The target is the glutamate synthase alpha subunit domain protein from Methylocella silvestris.

Target sequence: MTTEAPAKIFDLASSSVRELNQLLHRVREGGNLPRWRVLNPRGVHAIAAGVDADVTIEIDGDVGYYCAGMNKQATVIVNGNAGLGLGENMMSGLIYVKGDVSQAAGATAHGGAIVIEGNASGRCGISMKGVDILVKGSIGPMSAFMAQAGTLTVFGDAGEALGDSIYEAKLYVRGSVQSLGADCIEKPMEDVHRAELYERLKRAGAAGEVDISDFRRYGSARALYHFHVDNAGAY

Starting minibinder sequence: MNLDNFTAEELDQAVIKLIAFGGIDPDPEDLEEFHMFGFDDEEAKELFREFLEKYGLENMTDEDLKEILSM

Predicted structure:
């Protein structure tokens, strides 16, 4: 994930997150796109919001709320913990967090991938709309509440009310599940699901870390075929 | 301000952009309360108006909001 090539360095001890985000929004595809190294985040909110360029941004420390929110294309690496709403409303791209994240990681995200090496708290993947979230630790209560699409993969345990009001999202949990939410049930692990889980593990660099046979799948009790064209635009 | 033309998702995006570009440093409990995406657009509008009032942005116009969302 990291490289030895020189990175463009931005120090939040001496400049604002607004200045950093303005610089990141001026990056254009088709040029030489440096890696960015962000120093001294110290819990600052909204680092790397809405970046629409295929750059790598490595953040050295703990970040606050909404880090990489609305991300469109960037790879964001947090060498620390993240606050509420990591990657909220992400459209695409990749987010890696080396530590723990607070509530609502990946909330409403439409696509891309989020990999959390530590624990996530409650409401992980709340209202997700197509993102793939992988948590190597455990997740807290009400995770995947109202999740519409995408995947949530958890190596550890899940708290209460997993998948409450879930629709087409798929949940893969290796550990125990304290309880399932309304309309969320355990579902058979078929070959198509094992293949999907393997691809999620591979993308996270974790294919050799766990045994796919240890996972159970959870999802909606409702039939998926009853959506039709009018609902396709409501997402 | 008339929020009838904005969805809950757009209002959430606006909050994130106001923090990212607007120099707003919200209290953590305000951010937690605004994180109620299981609710309809009318609830989001109410929370958004409260957010704007608390942070001195009550004079923002529909055009300002559209500009923020386009950033």
């Amino acid at each position: 994930m990291t490289t030895e090539a020189p990175a463009k360095i931005f120090d939040l001890a001496s400049s604002s997150v607004r200045e950093l985000n303005q610089l990141l929004h001026r990056v254009r595809e088709g040029g030489n796109l440096p890696r960015w190294r962000v120093l001294n985040p110290r819990g600052v909110h909204a680092i790397a919001a809405g970046v629409d360029a295929d750059v790598t941004i490595e953040i050295d420390g703990d970040v606050g709320y909404y880090c990489a929110g609305m991300n469109k294309q960037a790879t964001v690496i947090v060498n620390g913990n993240a606050g509420l709403g990591l990657g909220e409303n992400m459209m695409s791209g990749l987010i890696y967090v080396k530590g723990d994240v607070s509530q609502a990681a990946g909330a409403t995200a439409h696509g891309g991938a989020i990999v959390i090496e530590g624990n996530a708290s409650g409401r992980c993947g709340i209202s997700m709309k197509g993102v793939d979230i992988l948590v190597k630790g455990s997740i807290g209560p009400m995770s995947a509440f109202m999740a519409q699409a995408g995947t949530l993969t958890v190596f550890g345990d899940a708290g209460e009310a997993l998948g409450d009001s879930i629709y087409e999202a798929k949940l893969y949990v290796r550990g125990s599940v304290q309880s399932l939410g309304a309309d969320c049930i355990e579902k058979p692990m078929e070959d198509v699901h094992r293949a999907e889980l393997y691809e999620r593990l591979k993308r996270a660099g974790a294919a050799g870390e766990v045994d796919i046979s240890d996972f159970r799948r959870y999802g909606s009790a409702r039939a998926l075929y009853h959506f039709h064209v009018d609902n396709a635009g409501a997402y | 301000m008339n929020l009838d033309n904005f969805t809950a998702e757009e209002l959430d995006q606006a909050v994130i952009k106001l923090i990212a570009f607007g120099g707003i440093d919200p209290d953590p409990e305000d951010l937690e309360e605004f994180h109620m995406f299981g609710f309809d657009d009318e609830e989001a509008k109410e929370l958004f108006r409260e957010f704007l009032e608390k942070y001195g942005l009550e004079n923002m116009t529909d055009e300002d909001l559209k500009e923020i969302l386009s950033m």

All structures and outcomes here are computed predictions, and none has been checked by experiment.

What does Ile16Asn do in the binder's first helix?

Result: The design ranks far worse than the start. Ile16 packs against the target's Tyr66, Met70 and Glu88, whereas the asparagine version has no reliable predicted placement. A polar amide is probably a poor partner for the aromatic and methionine surfaces here.

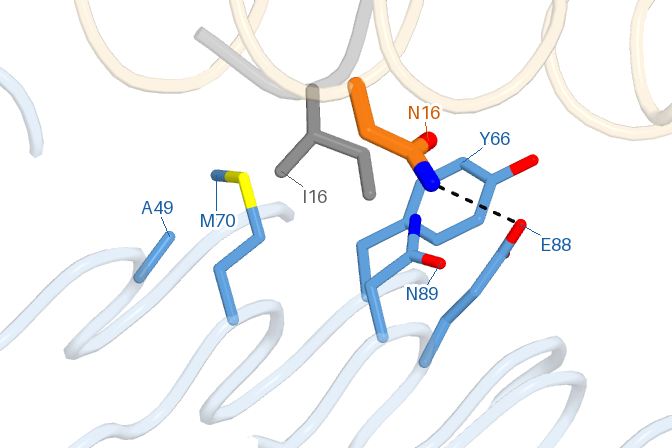
Ile16Asn near target Tyr66, Met70 and Glu88, with the old side chain gray, the new one orange and target residues blue. Here and below, any dashes link polar atoms that lie close in one sampled model; a bond that most other predictions lack is treated as absent in the text.

How does His35Phe, in the binder's second helix, fare?

Result: It ranks worse, so the start remains the running best. His35 lies against the target's Tyr66 and Leu84 and hydrogen-bonds to its Glu88. Phenylalanine offers a ring but cannot make that bond, which may be why this complex is not modelled with confidence.

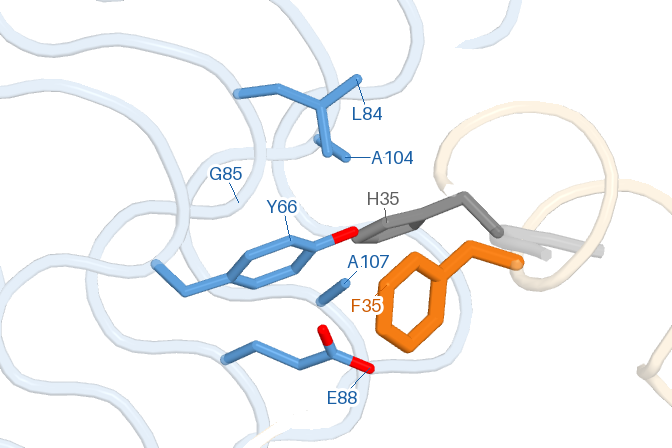
His35Phe with target Tyr66, Leu84 and Glu88.

What happens with Pro28Glu, early in the second helix?

Result: This design ranks better and becomes the running best. Proline and glutamate both rest against the target's Tyr65, so the contacts do not explain the gain. Glutamate often suits the beginning of a helix, which could contribute.

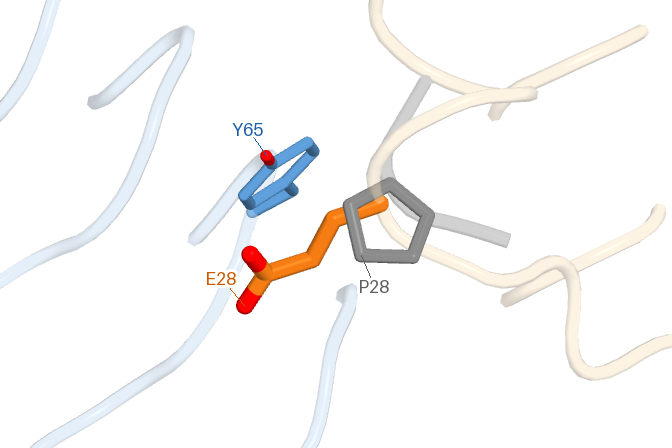
Pro28Glu beside target Tyr65.

With Glu28 in place, what comes of Phe21Leu in the first helix?

Result: The design ranks worse. Phe21 lies along Asn21, Gln22 and His25 of a target helix, and its backbone hydrogen-bonds to target Arg18. Leucine only grazes Arg18, and the backbone bond from binder Ala20 to target Asn21 also disappears. The broad, flat ring seems to matter more than hydrophobicity alone.

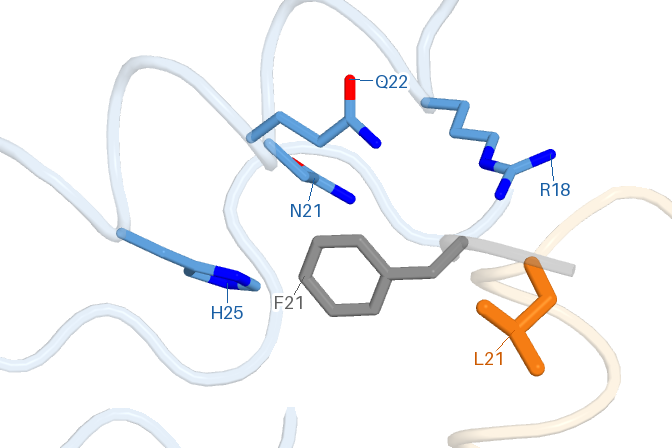
Phe21Leu with target Arg18, Asn21, Gln22 and His25.

How does Glu28Tyr compare with the running best?

Result: It ranks far worse, and Glu28 stays. Glutamate packs against the target's Tyr65, but with tyrosine the binder's position becomes uncertain. Since proline and glutamate both fit, the bulkier aromatic side chain may be hard to accommodate.

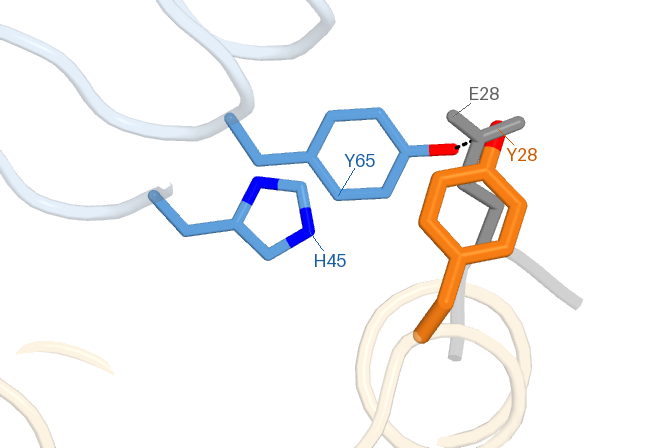
Glu28Tyr near target His45 and Tyr65.

What is the effect of Ile16Leu in the first helix?

Result: The ranking is far worse. Isoleucine's fit against the target's Tyr66, Met70 and Glu88 gives way to a complex with no dependable arrangement. Leucine is just as large and about as hydrophobic, but branches farther from the backbone. Together with the asparagine design, this suggests that the site selects for isoleucine's shape.

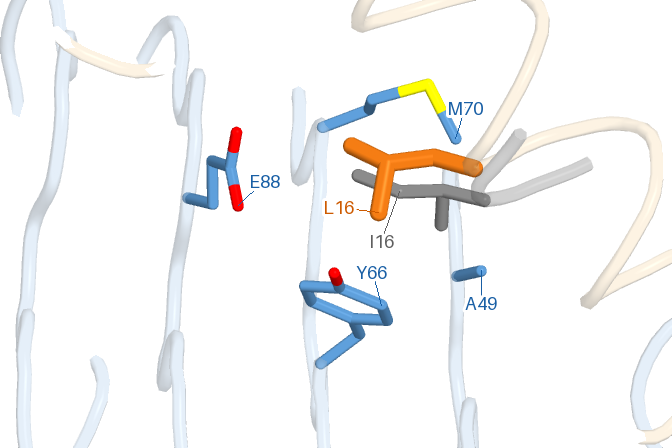
Ile16Leu among target Ala49, Tyr66, Met70 and Glu88.

What follows from reversing a charge in the first helix with Asp12Arg?

Result: The design ranks better and takes over as the running best. Asp12 sits close to the target's Glu88, negative against negative, while arginine forms a salt bridge with it. Turning repulsion into attraction is the likely benefit. Elsewhere, binder His35 gains packing with target Ala104, and binder Phe39 with target Ile126 and Ser127, although binder Gln13 stops packing against target Asn89.

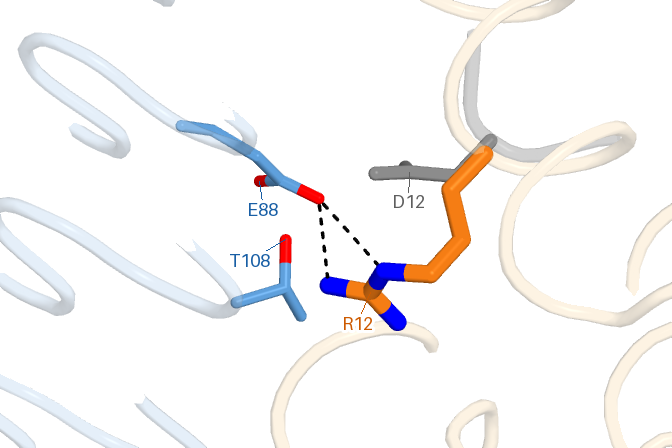
Asp12Arg with target Glu88 and Thr108.

With Arg12 carried forward, where does Glu9Tyr in the first helix rank?

Result: It comes out far worse. Glu9 both packs against and hydrogen-bonds to the target's Asn89 and His110. Tyrosine keeps the packing and the His110 bond but loses the bond to Asn89. Binder Gln13 also trades its hydrogen bond to Asn89 for simple packing, so disruption of this polar network plausibly accounts for the drop.

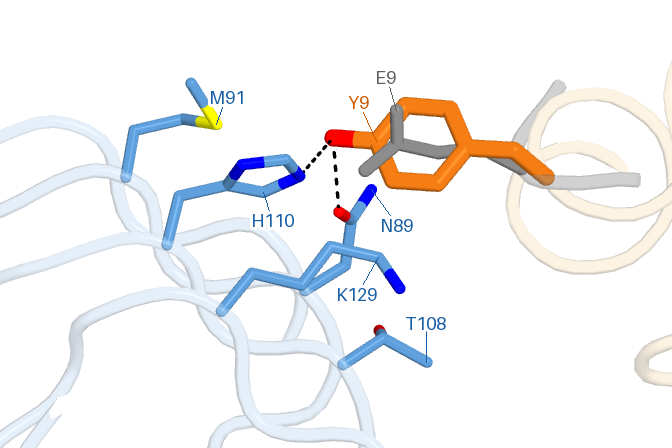
Glu9Tyr with target Asn89, His110 and Lys129.

What does the first helix make of Ala20Glu?

Result: This design ranks far worse. Ala20 hydrogen-bonds through its backbone to the target's Asn21, and the glutamate version yields no trustworthy binding arrangement. A backbone that approaches so closely may leave little room for a long, charged side chain.

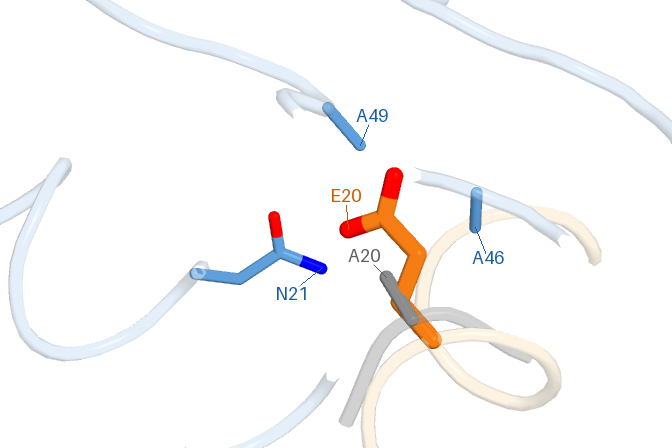
Ala20Glu, laid onto the earlier design's pose, near target Asn21, Ala46 and Ala49.

How does the charge reversal Glu9Arg turn out?

Result: It ranks worse than the running best. Glutamate's hydrogen bonds to the target's Asn89 and His110 vanish, and arginine merely brushes those residues and Met91. Binder Asp25 gains a hydrogen bond to target His45, while binder Ala20 loses its backbone bond to target Asn21. Arginine donates hydrogen bonds where glutamate accepts them, so it probably cannot fill the same role.

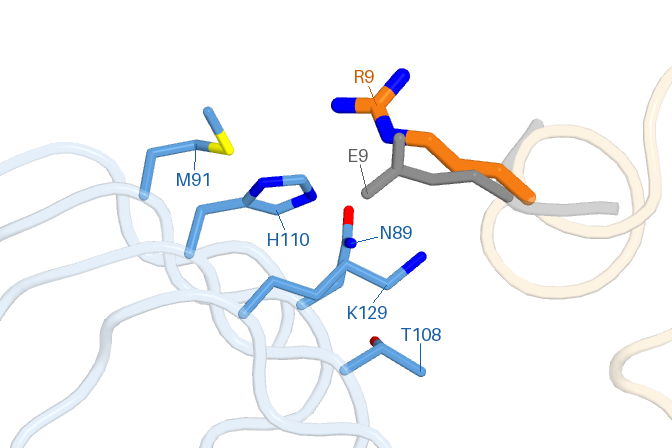
Glu9Arg with target Asn89, Met91, His110 and Lys129.

What happens when the first helix takes Lys17Phe?

Result: The change ranks far worse. Lys17 packs against the target's Met70, presumably through its flexible carbon chain, but with phenylalanine the complex cannot be placed reliably. Aromatic rings often pair well with methionine, so the old contact alone does not explain the loss.

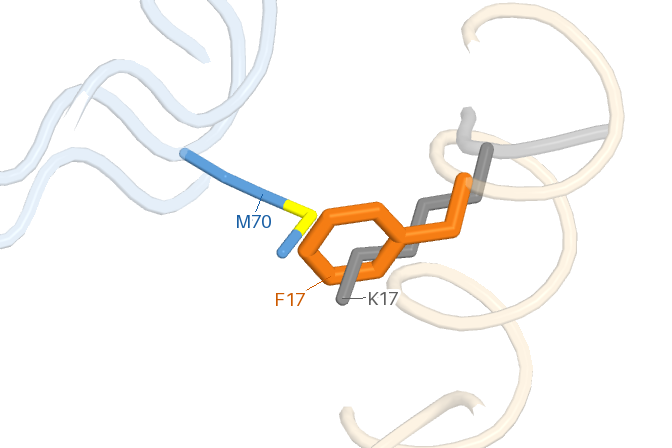
Lys17Phe beside target Met70.

How does Phe39Leu fare in the loop after the binder's second helix?

Result: Far worse is where this design ranks. Phe39 nestles against the target's Thr108, Ile126, Ser127 and Met146, while leucine keeps no consistent contact and is probably too short to span the patch. Binder Leu31 picks up target His45, and binder Phe37 picks up target Glu88 and Ala107. However, binder Leu31 and His35 lose their packing against target Tyr66, as binder Glu9 does against target His110.

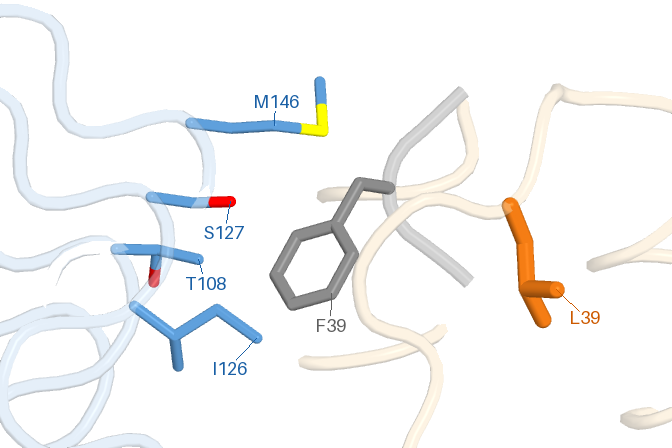
Phe39Leu with target Thr108, Ile126, Ser127 and Met146.

What about Pro26Asn, in the loop between the first and second helices?

Result: It ranks far worse. Pro26 sits against the target's His45 and Tyr65, and the asparagine design finds no convincing position. Proline likely provides both a nonpolar surface for those rings and a stiff backbone for the loop, neither of which asparagine supplies.

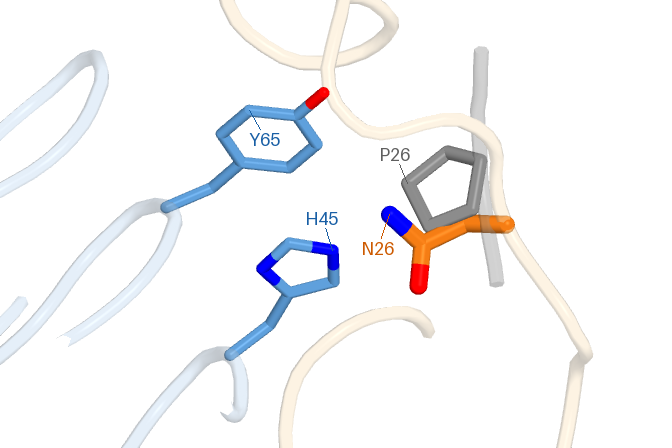
Pro26Asn, laid onto the earlier design's pose, near target His45 and Tyr65.

Where does Glu9Gln leave the design?

Result: The ranking is worse, and Glu9 stays. Glutamine still packs against the target's Asn89 and hydrogen-bonds to its His110, and it adds a bond to target Lys129. It gives up the Asn89 bond and the packing against His110. Tyrosine, arginine and glutamine all lack the negative charge and all lose the Asn89 bond, which points to the carboxylate as the useful feature.

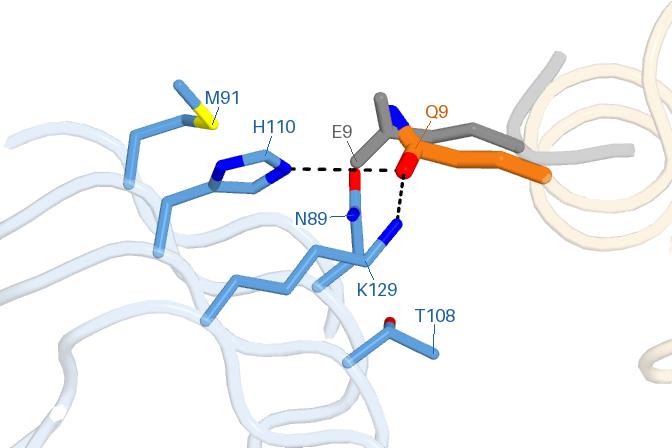
Glu9Gln with target Asn89, His110 and Lys129.

What does Leu31Val do in the second helix?

Result: This design ranks better, making it the new running best. Valine packs against the target's Tyr65, Tyr66 and Leu84, just as leucine does. The smaller side chain may sit more comfortably there, but the unchanged partners leave the reason open.

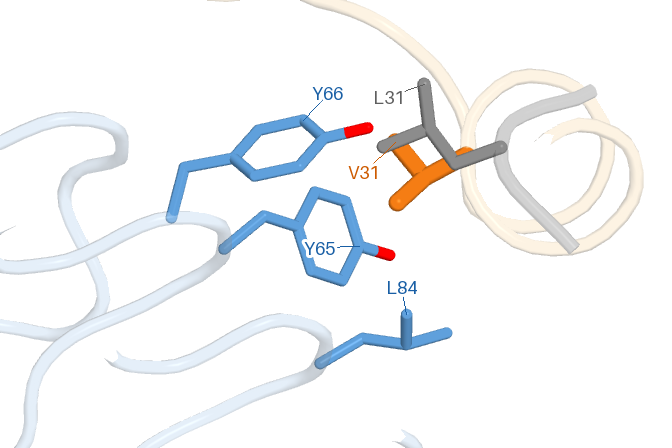
Leu31Val with target Tyr65, Tyr66 and Leu84.

With Val31 retained, how does Gln13His in the first helix compare?

Result: It ranks far worse. Like glutamine, histidine packs against the target's Met70 and hydrogen-bonds to its Asn89, and it adds packing against Asn89. Binder Asp25 gains a hydrogen bond to target His45 and binder His35 gains packing with target Glu88, while binder Glu9 loses packing with target His110. These shifts do not account for so large a drop, showing that added contacts need not improve a design.

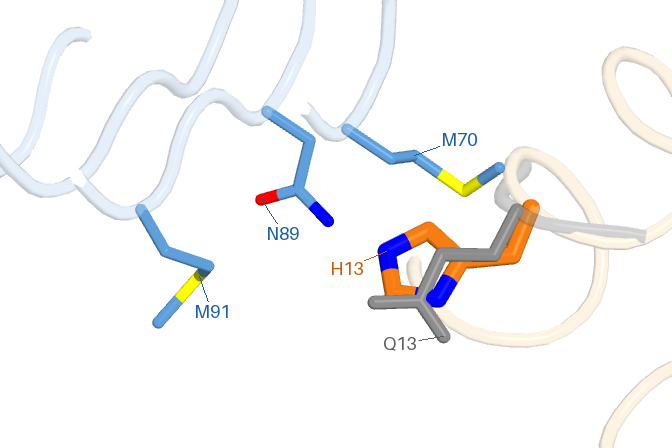
Gln13His with target Met70, Asn89 and Met91.

What comes of Phe21Gly in the first helix?

Result: The design ranks worse. The ring's packing against the target's Asn21, Gln22 and His25 goes, along with the backbone bond to Arg18, which glycine only skims. Binder Ile19 loses contact with target Ala46, and binder Ala20 loses its bond to target Asn21, although binder Glu32 now packs against and hydrogen-bonds to target Gln103. As with leucine, the ring appears to help hold the neighboring backbone against the target.

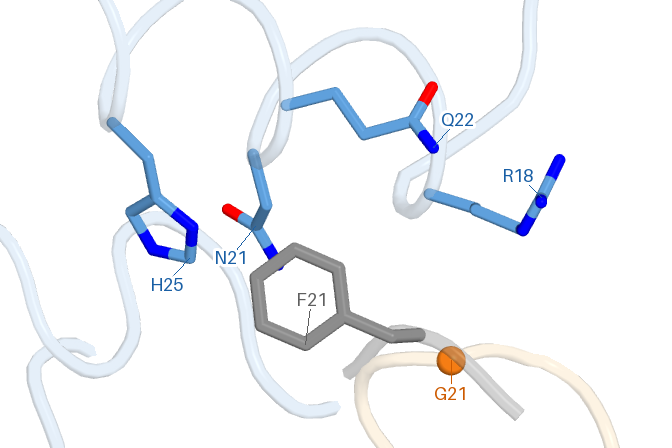
Phe21Gly with target Arg18, Asn21, Gln22 and His25.

The best design overall combines Pro28Glu, Asp12Arg and Leu31Val. It ranks far better than the start, and its interface is predicted with confidence.

Final sequence: MNLDNFTAEELRQAVIKLIAFGGIDPDEEDVEEFHMFGFDDEEAKELFREFLEKYGLENMTDEDLKEILSM

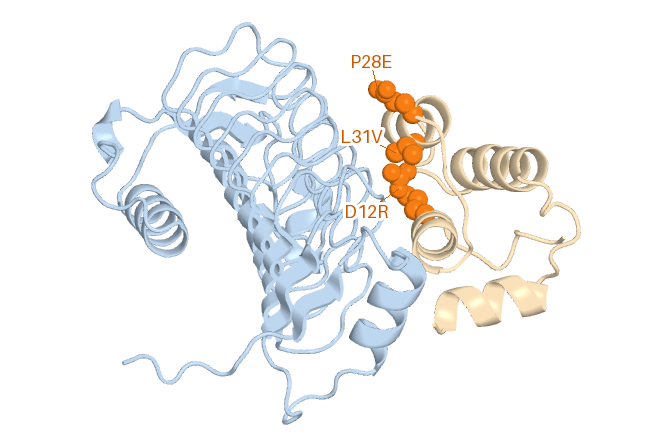
The whole final complex, with the target pale blue, the binder pale orange and the side chains that differ from the start as orange spheres.

The predictions favor a binder with closely fitted side chains over the target's Tyr65, Tyr66, Met70 and Leu84. That means isoleucine at binder position 16, valine at 31, the rigid proline at 26 and glutamate at 28, whose backbone also hydrogen-bonds to target Tyr65 in the final model. Phenylalanines cover the flanks, with binder Phe21 along the target helix bearing Asn21 and His25, and binder Phe39 against target Thr108, Ile126, Ser127 and Met146.

The favored polar residues complement their partners. The target's Glu88 takes a salt bridge from binder Arg12 and a hydrogen bond from binder His35. Binder Glu9 bonds to target Asn89 and His110, with binder Gln13 also bonding to Asn89. Binder Glu32 forms a salt bridge with target Arg123 in the final model, though no design varies that position.

The predictions argue against a negative charge at binder position 12, losing the carboxylate at 9, enlarging the alanine at 20 to glutamate, and shrinking either flanking phenylalanine. They also disfavor the aromatic replacements tried at 13, 17, 28 and 35, and asparagine at 16 or 26. Even leucine for isoleucine at 16 ranks far worse, so similar chemistry appears to be no substitute for the shape this surface prefers.